Minibinder designs against a Pseudomonas phage tail assembly chaperone

Target, the phage tail assembly chaperone: MAKIKIAPAPTFGATVQIPRVGGESLAVGFTFKYLDRLALAAFIDQQQADAQVLVEGVDKRTVVEQAQAEIDVQVKNMLTVVDQWDFEDALGEDSLRALATTFAGAPEAVMSAYFQAYREARLGN

Starting binder: MSERERRLFLSLAMFFTDYYNAVGEPGPVDKAAELMYKIAGVTDPKEQRELKRELKRLLRERQ

Structure prediction before any mutation:
């Protein structure tokens, strides 16, 4: 009978449906970093701070400037939670920025899949 | 309110809502998400400005 430790696996996998203009979505495998309850809370505190900056500046930025500011936050979020992915590109800030720029819906799909995994573990679905 | 502002508020609200669904309990940041959704849906310009002011105050106080 195996012994059970209070030690979570450091990562977990999920398939992300990357939306595309003019085509079917791409099913791409991602490996995510497990953040425990306090680390996840710290992550959301950072997102609240980033949301403040986005909201306070939205009336003062051009369309391109606002898109850039939102992409910067999206890349930071994905850098925090993504460990590996099945794109041929090496995972890093530049390739995450290319993902967010090329497939505008991709960052939301990635983060939704991340939180969905936690939701499924809690709710047993 | 411009369409890009509406899009920003909805995007931020969805992010915070996904977090709260993941942890299973509403928290203080949940009020910010509720305001963001409400602002995106309000048509009265005066009410919208008041809600935006409240949201900006709430986000500042939590830094």
């Amino acid at each position: 009978m195996a012994k059970i430790k209070i030690a979570p696996a450091p990562t977990f996998g999920a398939t992300v449906q990357i939306p595309r203009v003019g085509g079917e979505s791409l099913a791409v495998g991602f490996t995510f970093k497990y953040l425990d309850r306090l680390a996840l809370a710290a992550f959301i505190d950072q997102q609240q701070a980033d949301a403040q900056v986005l909201v306070e500046g939205v009336d003062k930025r051009t369309v391109v400037e606002q898109a850039q500011a939102e992409i910067d936050v999206q890349v930071k979020n994905m850098l925090t939670v993504v460990d590996q992915w099945d794109f041929e590109d090496a995972l890093g800030e530049d390739s995450l920025r290319a993902l967010a720029t090329t497939f505008a819906g991709a960052p939301e799909a990635v983060m939704s899949a991340y939180f969905q995994a936690y939701r499924e573990a809690r709710l047993g679905n | 309110m411009s369409e890009r502002e509406r899009r920003l508020f909805l995007s931020l609200a969805m992010f915070f809502t996904d977090y709260y669904n993941a942890v299973g309990e509403p928290g203080p940041v949940d009020k910010a998400a509720e305001l963001m959704y409400k602002i995106a849906g309000v048509t009265d310009p005066k009410e919208q400005r008041e809600l935006k002011r409240e949201l900006k105050r709430l986000l500042r106080e939590r830094q």

All structures and binding effects were predicted rather than measured, and may be mistaken.

Design 1 made the changes E5Y/L12F in the starting binder, which served as the parent until bettered. Put simply, they made predicted binding far weaker. Binder E5 had rested on target V58, near the like charge of D59, and binder L12 on target A51. Phenylalanine may have been too bulky opposite A51, but the complex could not be modelled reliably, and neither change was isolated.

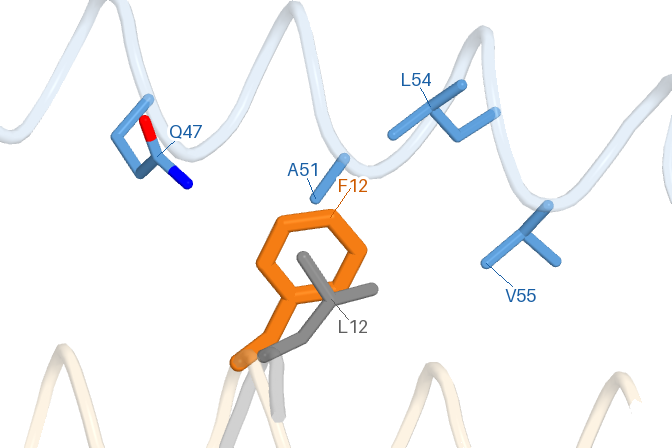
L12F near target A51, L54 and V55, with the old side chain gray, the new one orange and target residues blue. Throughout, dashed lines are the polar contacts of just the one model drawn; the description keeps to bonds found in a majority of the models.

Design 2 indicated that if E5Y/A22I were made, binding would probably be compromised. Binder Y5 kept target V58 and hydrogen-bonded to D59, while binder I22 added contacts with target L40 and Y118. Losses elsewhere, including the salt bridge from binder R60 to target E56, may have outweighed these gains.

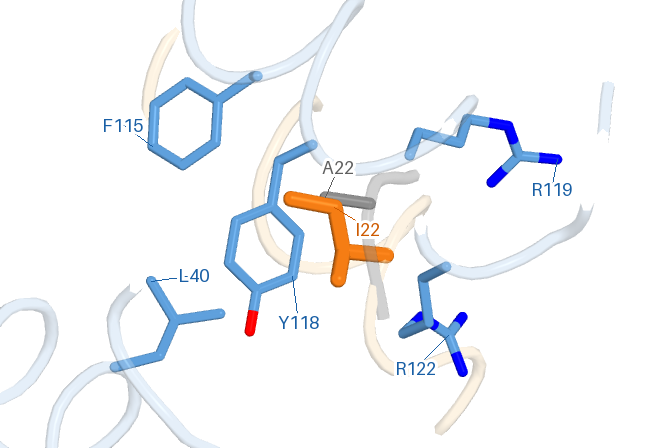
A22I among target L40, F115, Y118 and R122.

Design 3, L55F/K56A, was likely a setback for predicted binding. Binder K56 had leaned on target V55, and binder L55 had grazed it. Neither replacement held a lasting contact, which may have left that nonpolar side chain less covered.

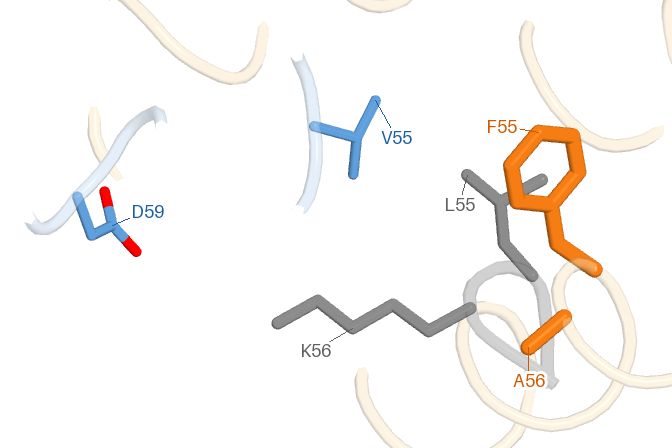
L55F/K56A near target V55 and D59.

In design 4, A22S/R62Y made the binder hold less tightly in the prediction. Binder A22 had lain against target F115, its backbone hydrogen-bonded to target R122. Serine exchanged these for a hydrogen bond to the F115 backbone, perhaps a poor trade. Binder Y62 only brushed target Q48, where arginine had made no stable contact.

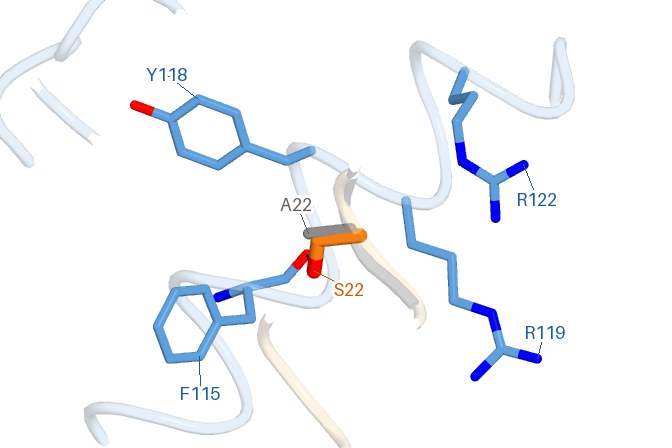
A22S beside target F115 and R122.

With E5W/D18E, design 5's alternative being set out next, binding depended on a different pair of positions.

Design 5 carried L12S/Y19V, and with those changes binding would probably be severely compromised. Binder L12 had covered target A51, and binder Y19 had spanned target L40, I44 and F115. No dependable complex emerged, but smaller side chains plausibly buried too little of these nonpolar surfaces.

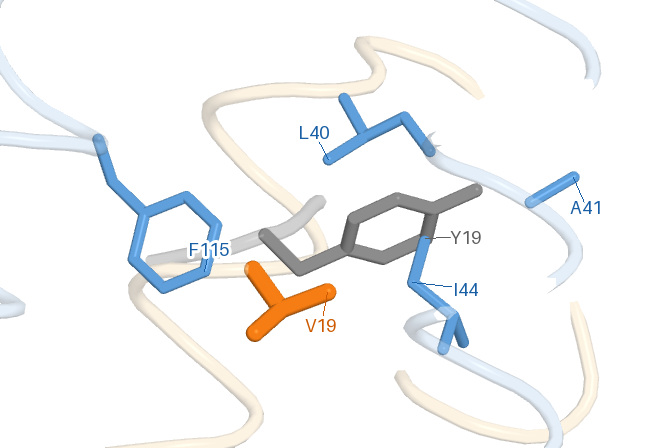
Y19V near target L40, I44 and F115.

Design 6, E5W/D18E, was predicted to be a step back. Binder W5 spread beyond target V58 to V55 and hydrogen-bonded to D59. Binder E18 kept target F115 and added a hydrogen bond to S112. These richer contacts did not explain the decline.

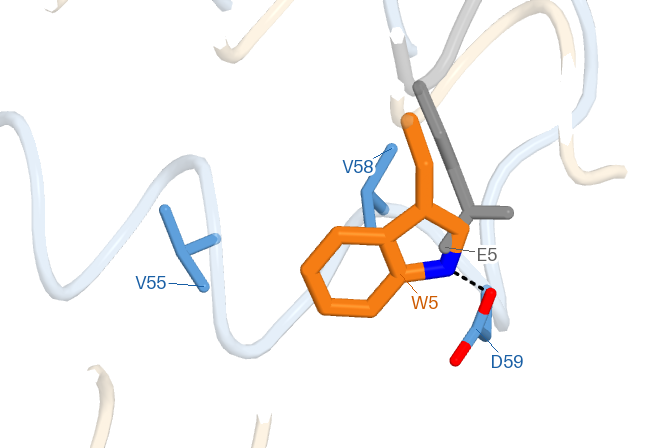
E5W beside target V55, V58 and D59.

In short, D18N/L59S loosened the predicted grip of design 7. Binder N18 still met target F115, but binder S59 only skimmed target Q52, where leucine had covered Q52 and V55. The hydrogen bond from binder S11 to target E108 also disappeared. Reduced nonpolar contact was one possible cause.

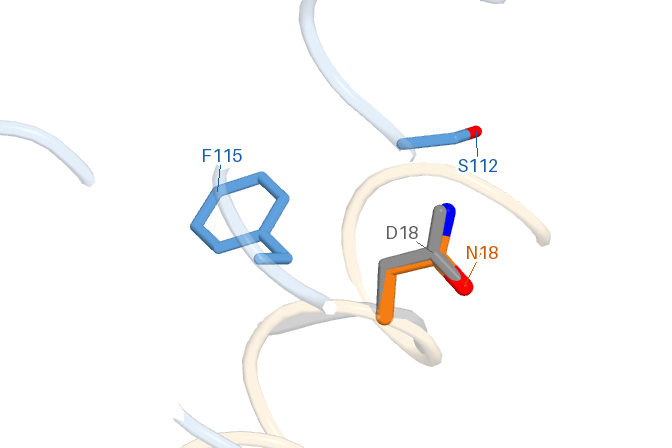
D18N beside target S112 and F115.

If L8W/R60D were made, as in design 8, binding would probably suffer greatly. Binder L8 had nestled among target L54, V55, V58 and E70, and binder R60 had paired with target E56. The new arrangement was too uncertain to read. Tryptophan may have crowded the leucine's site, while aspartate may have turned attraction to E56 into repulsion.

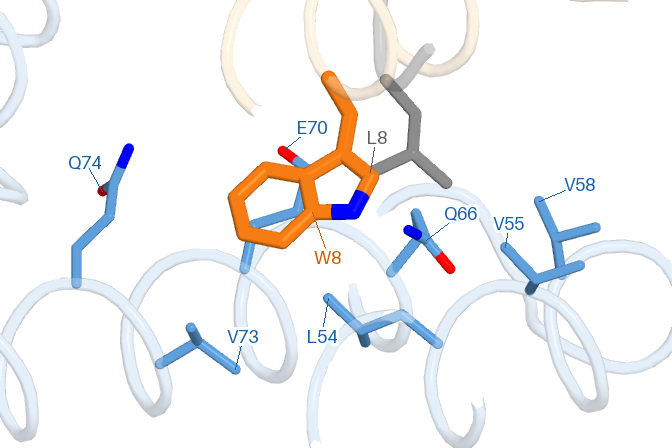
L8W among target L54, V55, V58 and E70.

Design 9, F16M alone, was likely a loss for modelled binding. The ring of binder F16 had touched target I44, Q47, Q48 and A51, whereas methionine reached only I44 and Q48. Binder A22 also lost its backbone hydrogen bond to target R122. A broad, rigid ring apparently suited this stretch of target helix better than a flexible chain.

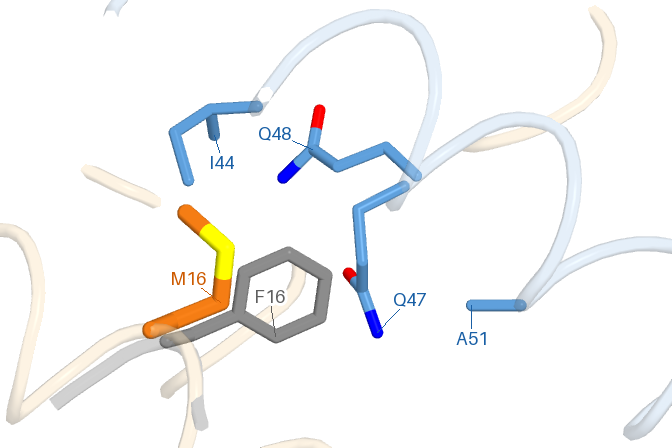
F16M against target I44, Q47, Q48 and A51.

Put plainly, L8H/V29N made design 10 stick less tightly in the prediction. Binder H8 hydrogen-bonded to target E70 but let go of V55 and V58, and binder R4 lost its hold on the backbone of target V58 and R61. Binder N29 turned a glancing contact with target Q48 into a hydrogen bond. The new polar bonds seemed not to repay the losses.

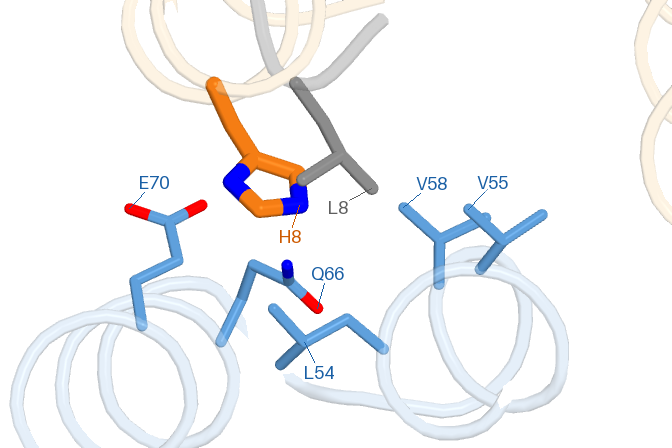
L8H near target L54, V55, V58 and E70.

With Y19W/R62M, in design 11, binding would probably be impaired. Binder W19 kept target I44 and F115 but left L40 for F43 and Q47, while binder M62 gained contact with target Q48. Binder N21 lost its backbone hydrogen bond to target R122. The shift away from L40 may have mattered, though neither change was tested alone.

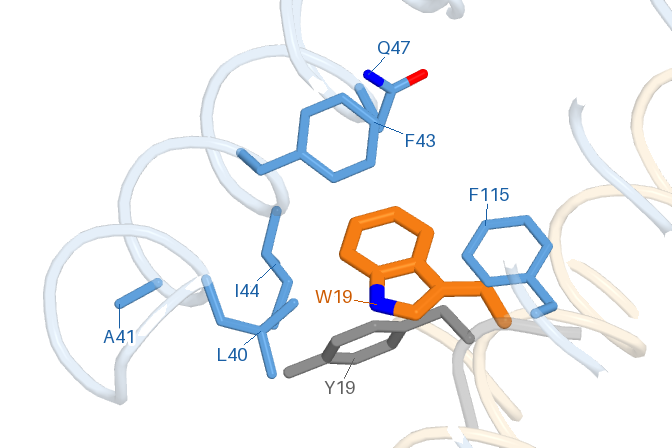
Y19W among target L40, F43, I44, Q47 and F115.

Design 12, Y19W/L59A, was a predicted setback. It replaced the tyrosine lying across target L40, I44 and F115 and shortened the leucine against target Q52 and V55. The binder could not be placed with confidence, so its new contacts were unknown.

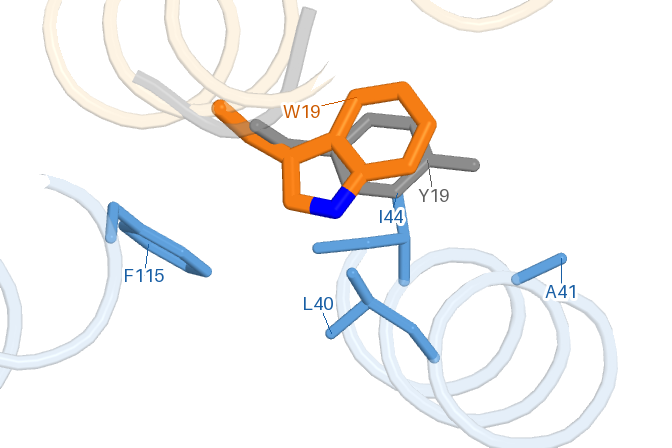
Y19W near target L40, I44 and F115.

Simply put, E3K/R49K made design 13 stick far more tightly in the prediction, and it became the parent. Neither binder position, in the first and third helices respectively, steadily touched the target before or after. Binder L59 gained target A51, while binder F15 lost target N77 and binder F16 lost target Q48. These shifts did not explain the gain, though the more positive net charge from E3K might have contributed. Several weaker designs had also lost N77, so that loss alone was a poor explanation for them.

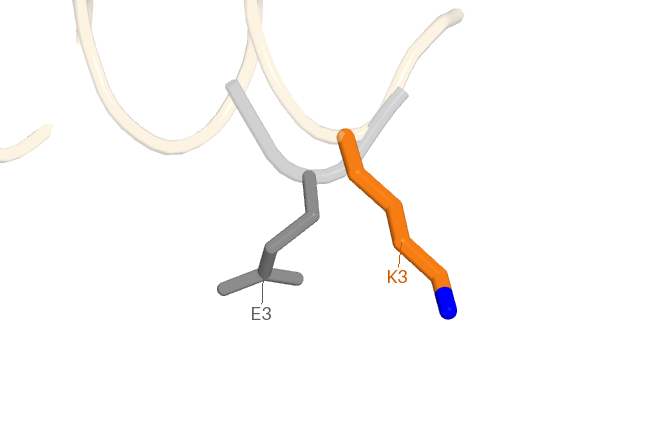
E3K, with no target residue close enough to draw.

If E5K/V29T were added to this parent, as in design 14, binding would probably be badly compromised. Binder E5 had lain on target V58 near D59, and binder V29 against target I44 and Q48. Lysine might have been expected to complement D59, but no trustworthy complex was obtained, and the old contacts left the drop unexplained.

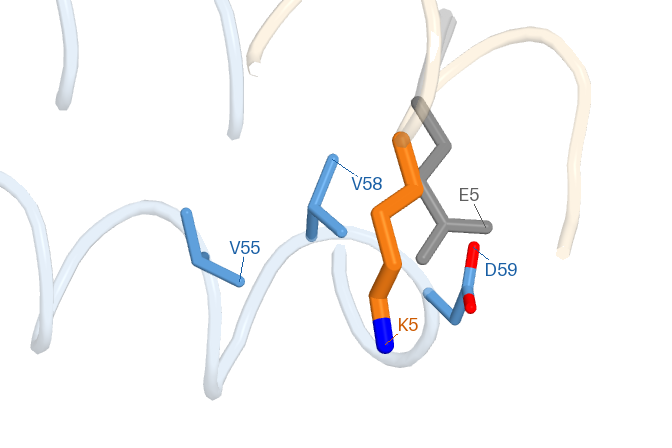
E5K near target V55, V58 and D59.

Design 15, N21R/V29T, was likely an improvement in predicted binding and became the parent. Binder R21 kept the backbone hydrogen bond to target R122, and binder T29, similar in shape to valine, still met target I44 and Q48. The unchanged contacts offered no explanation, although net charge again became more positive. Tolerance of V29T here pointed toward E5K as the trouble in design 14.

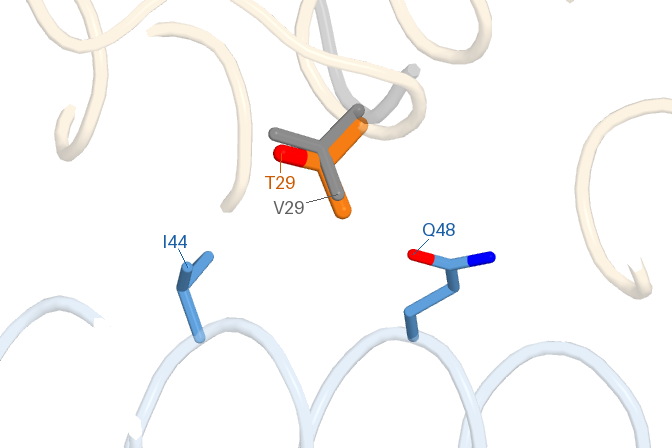
V29T beside target I44 and Q48.

In brief, D18I/V23E made predicted binding much weaker in design 16. Binder D18 had rested against target F115, and binder V23 had lightly touched target L40 and R122. Glutamate may have been unwelcome beside nonpolar L40, but without a reliable structure the changes could not be judged separately.

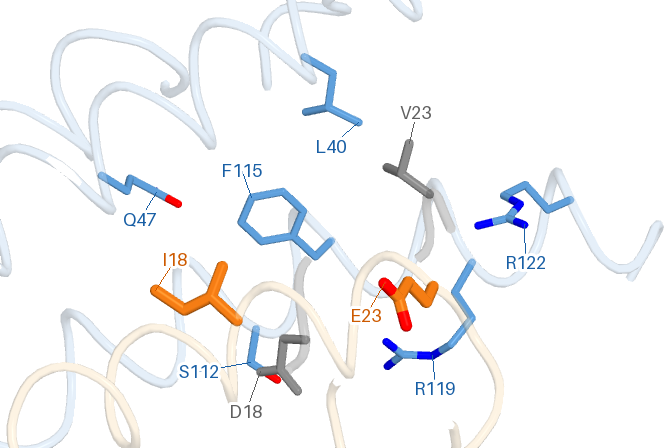
D18I/V23E near target L40, F115 and R122.

Were V23L/Q63R made, as in design 17, binding would probably fall sharply. Binder L23 settled more fully against target L40. At the binder's tail, however, Q63 had contacted target D45 and hydrogen-bonded to Q48, and arginine maintained neither interaction. That loss may have outweighed the closer fit at L40.

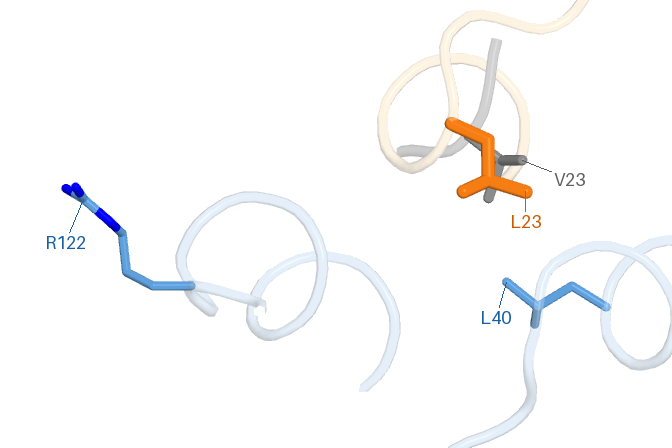
V23L beside target L40 and R122.

Design 18, Y19L/Q63R, was likely a step down in computed binding. Like tryptophan earlier, binder L19 exchanged target L40 for F43 and Q47. Binder R63 kept only faint contacts and no hydrogen bond to target Q48, and the salt bridge from binder E25 to target R37 vanished. Either change could have been responsible.

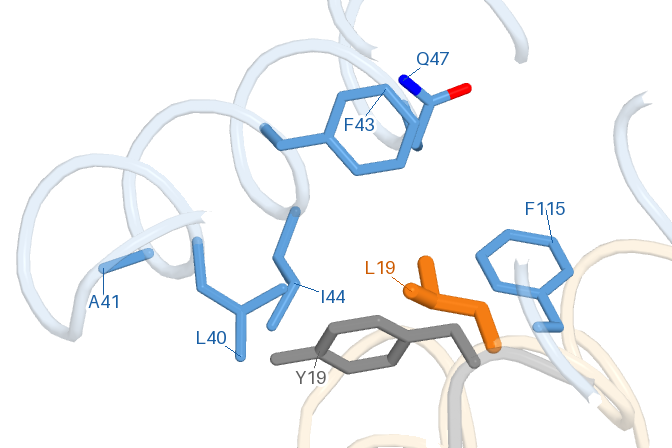
Y19L among target L40, F43, I44, Q47 and F115.

Put simply, L58R alone tightened predicted binding in design 19, and it was kept. Binder L58 had grazed target Q48, while arginine made no lasting contact. Elsewhere, binder S2 gained a hydrogen bond to target D59, and binder F16 and L35 met target Q48. Binder F9, F16 and R21 lost their contacts with target V55, I44 and R122, respectively. The benefit seemed indirect, perhaps arising from added positive charge or a shift in how the binder sat.

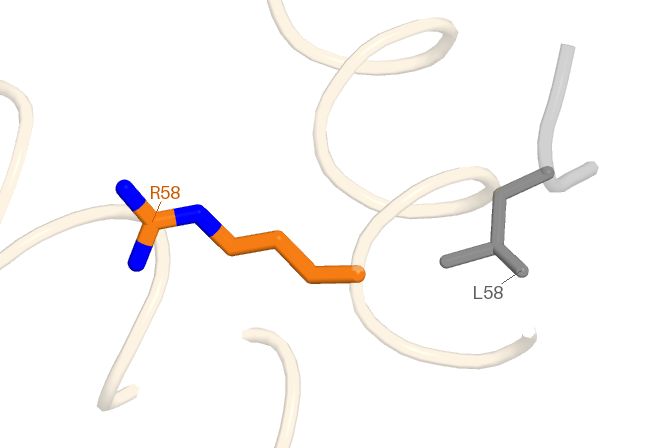
L58R, with the old binder laid onto the new pose and no target residue close enough to draw.

Design 19 was the best overall, carrying E3K/N21R/V29T/R49K/L58R, and was predicted to bind far better than the start.

Final binder: MSKRERRLFLSLAMFFTDYYRAVGEPGPTDKAAELMYKIAGVTDPKEQKELKRELKRRLRERQ

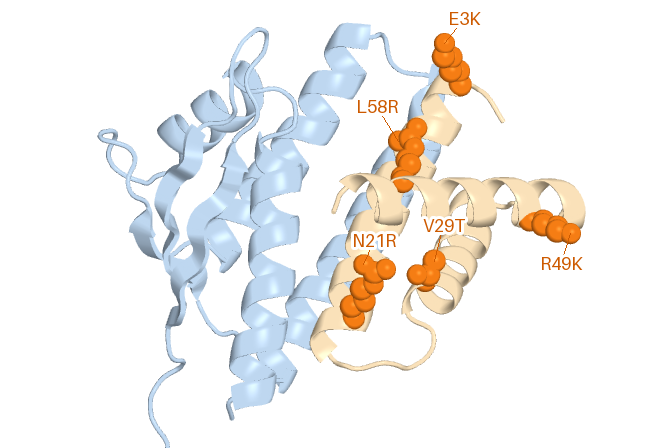
The whole final complex, with the target pale blue, the binder pale orange and side chains that differ from the start as orange spheres.

The predictions favored an interface carried by the binder's first helix. At one end, binder R4 donated hydrogen bonds to the backbone of target V58, R61 and T62. Medium nonpolar side chains followed, with binder L8 against target L54, V55 and V58, and binder L12 against target A51. The binder's aromatic F15, F16 and Y19 covered the target surface around L40, F43, I44, Q47, A51 and F115, while binder D18 and the small A22 also met F115. From the second helix, nonpolar L35 and I39 added support along target Q48 to V55.

The predictions also favored leaving that core intact and adding positive charge around it, with basic residues at binder positions 3, 21 and 58, though only L58R was isolated. This did not hold everywhere, since designs containing E5K or Q63R fared worse. They disfavored methionine in place of the ring at binder position 16 and, on the evidence of paired changes, the replacements tried at binder E5, L8, L12, D18, Y19, A22, V23 and L59, even those that added contacts.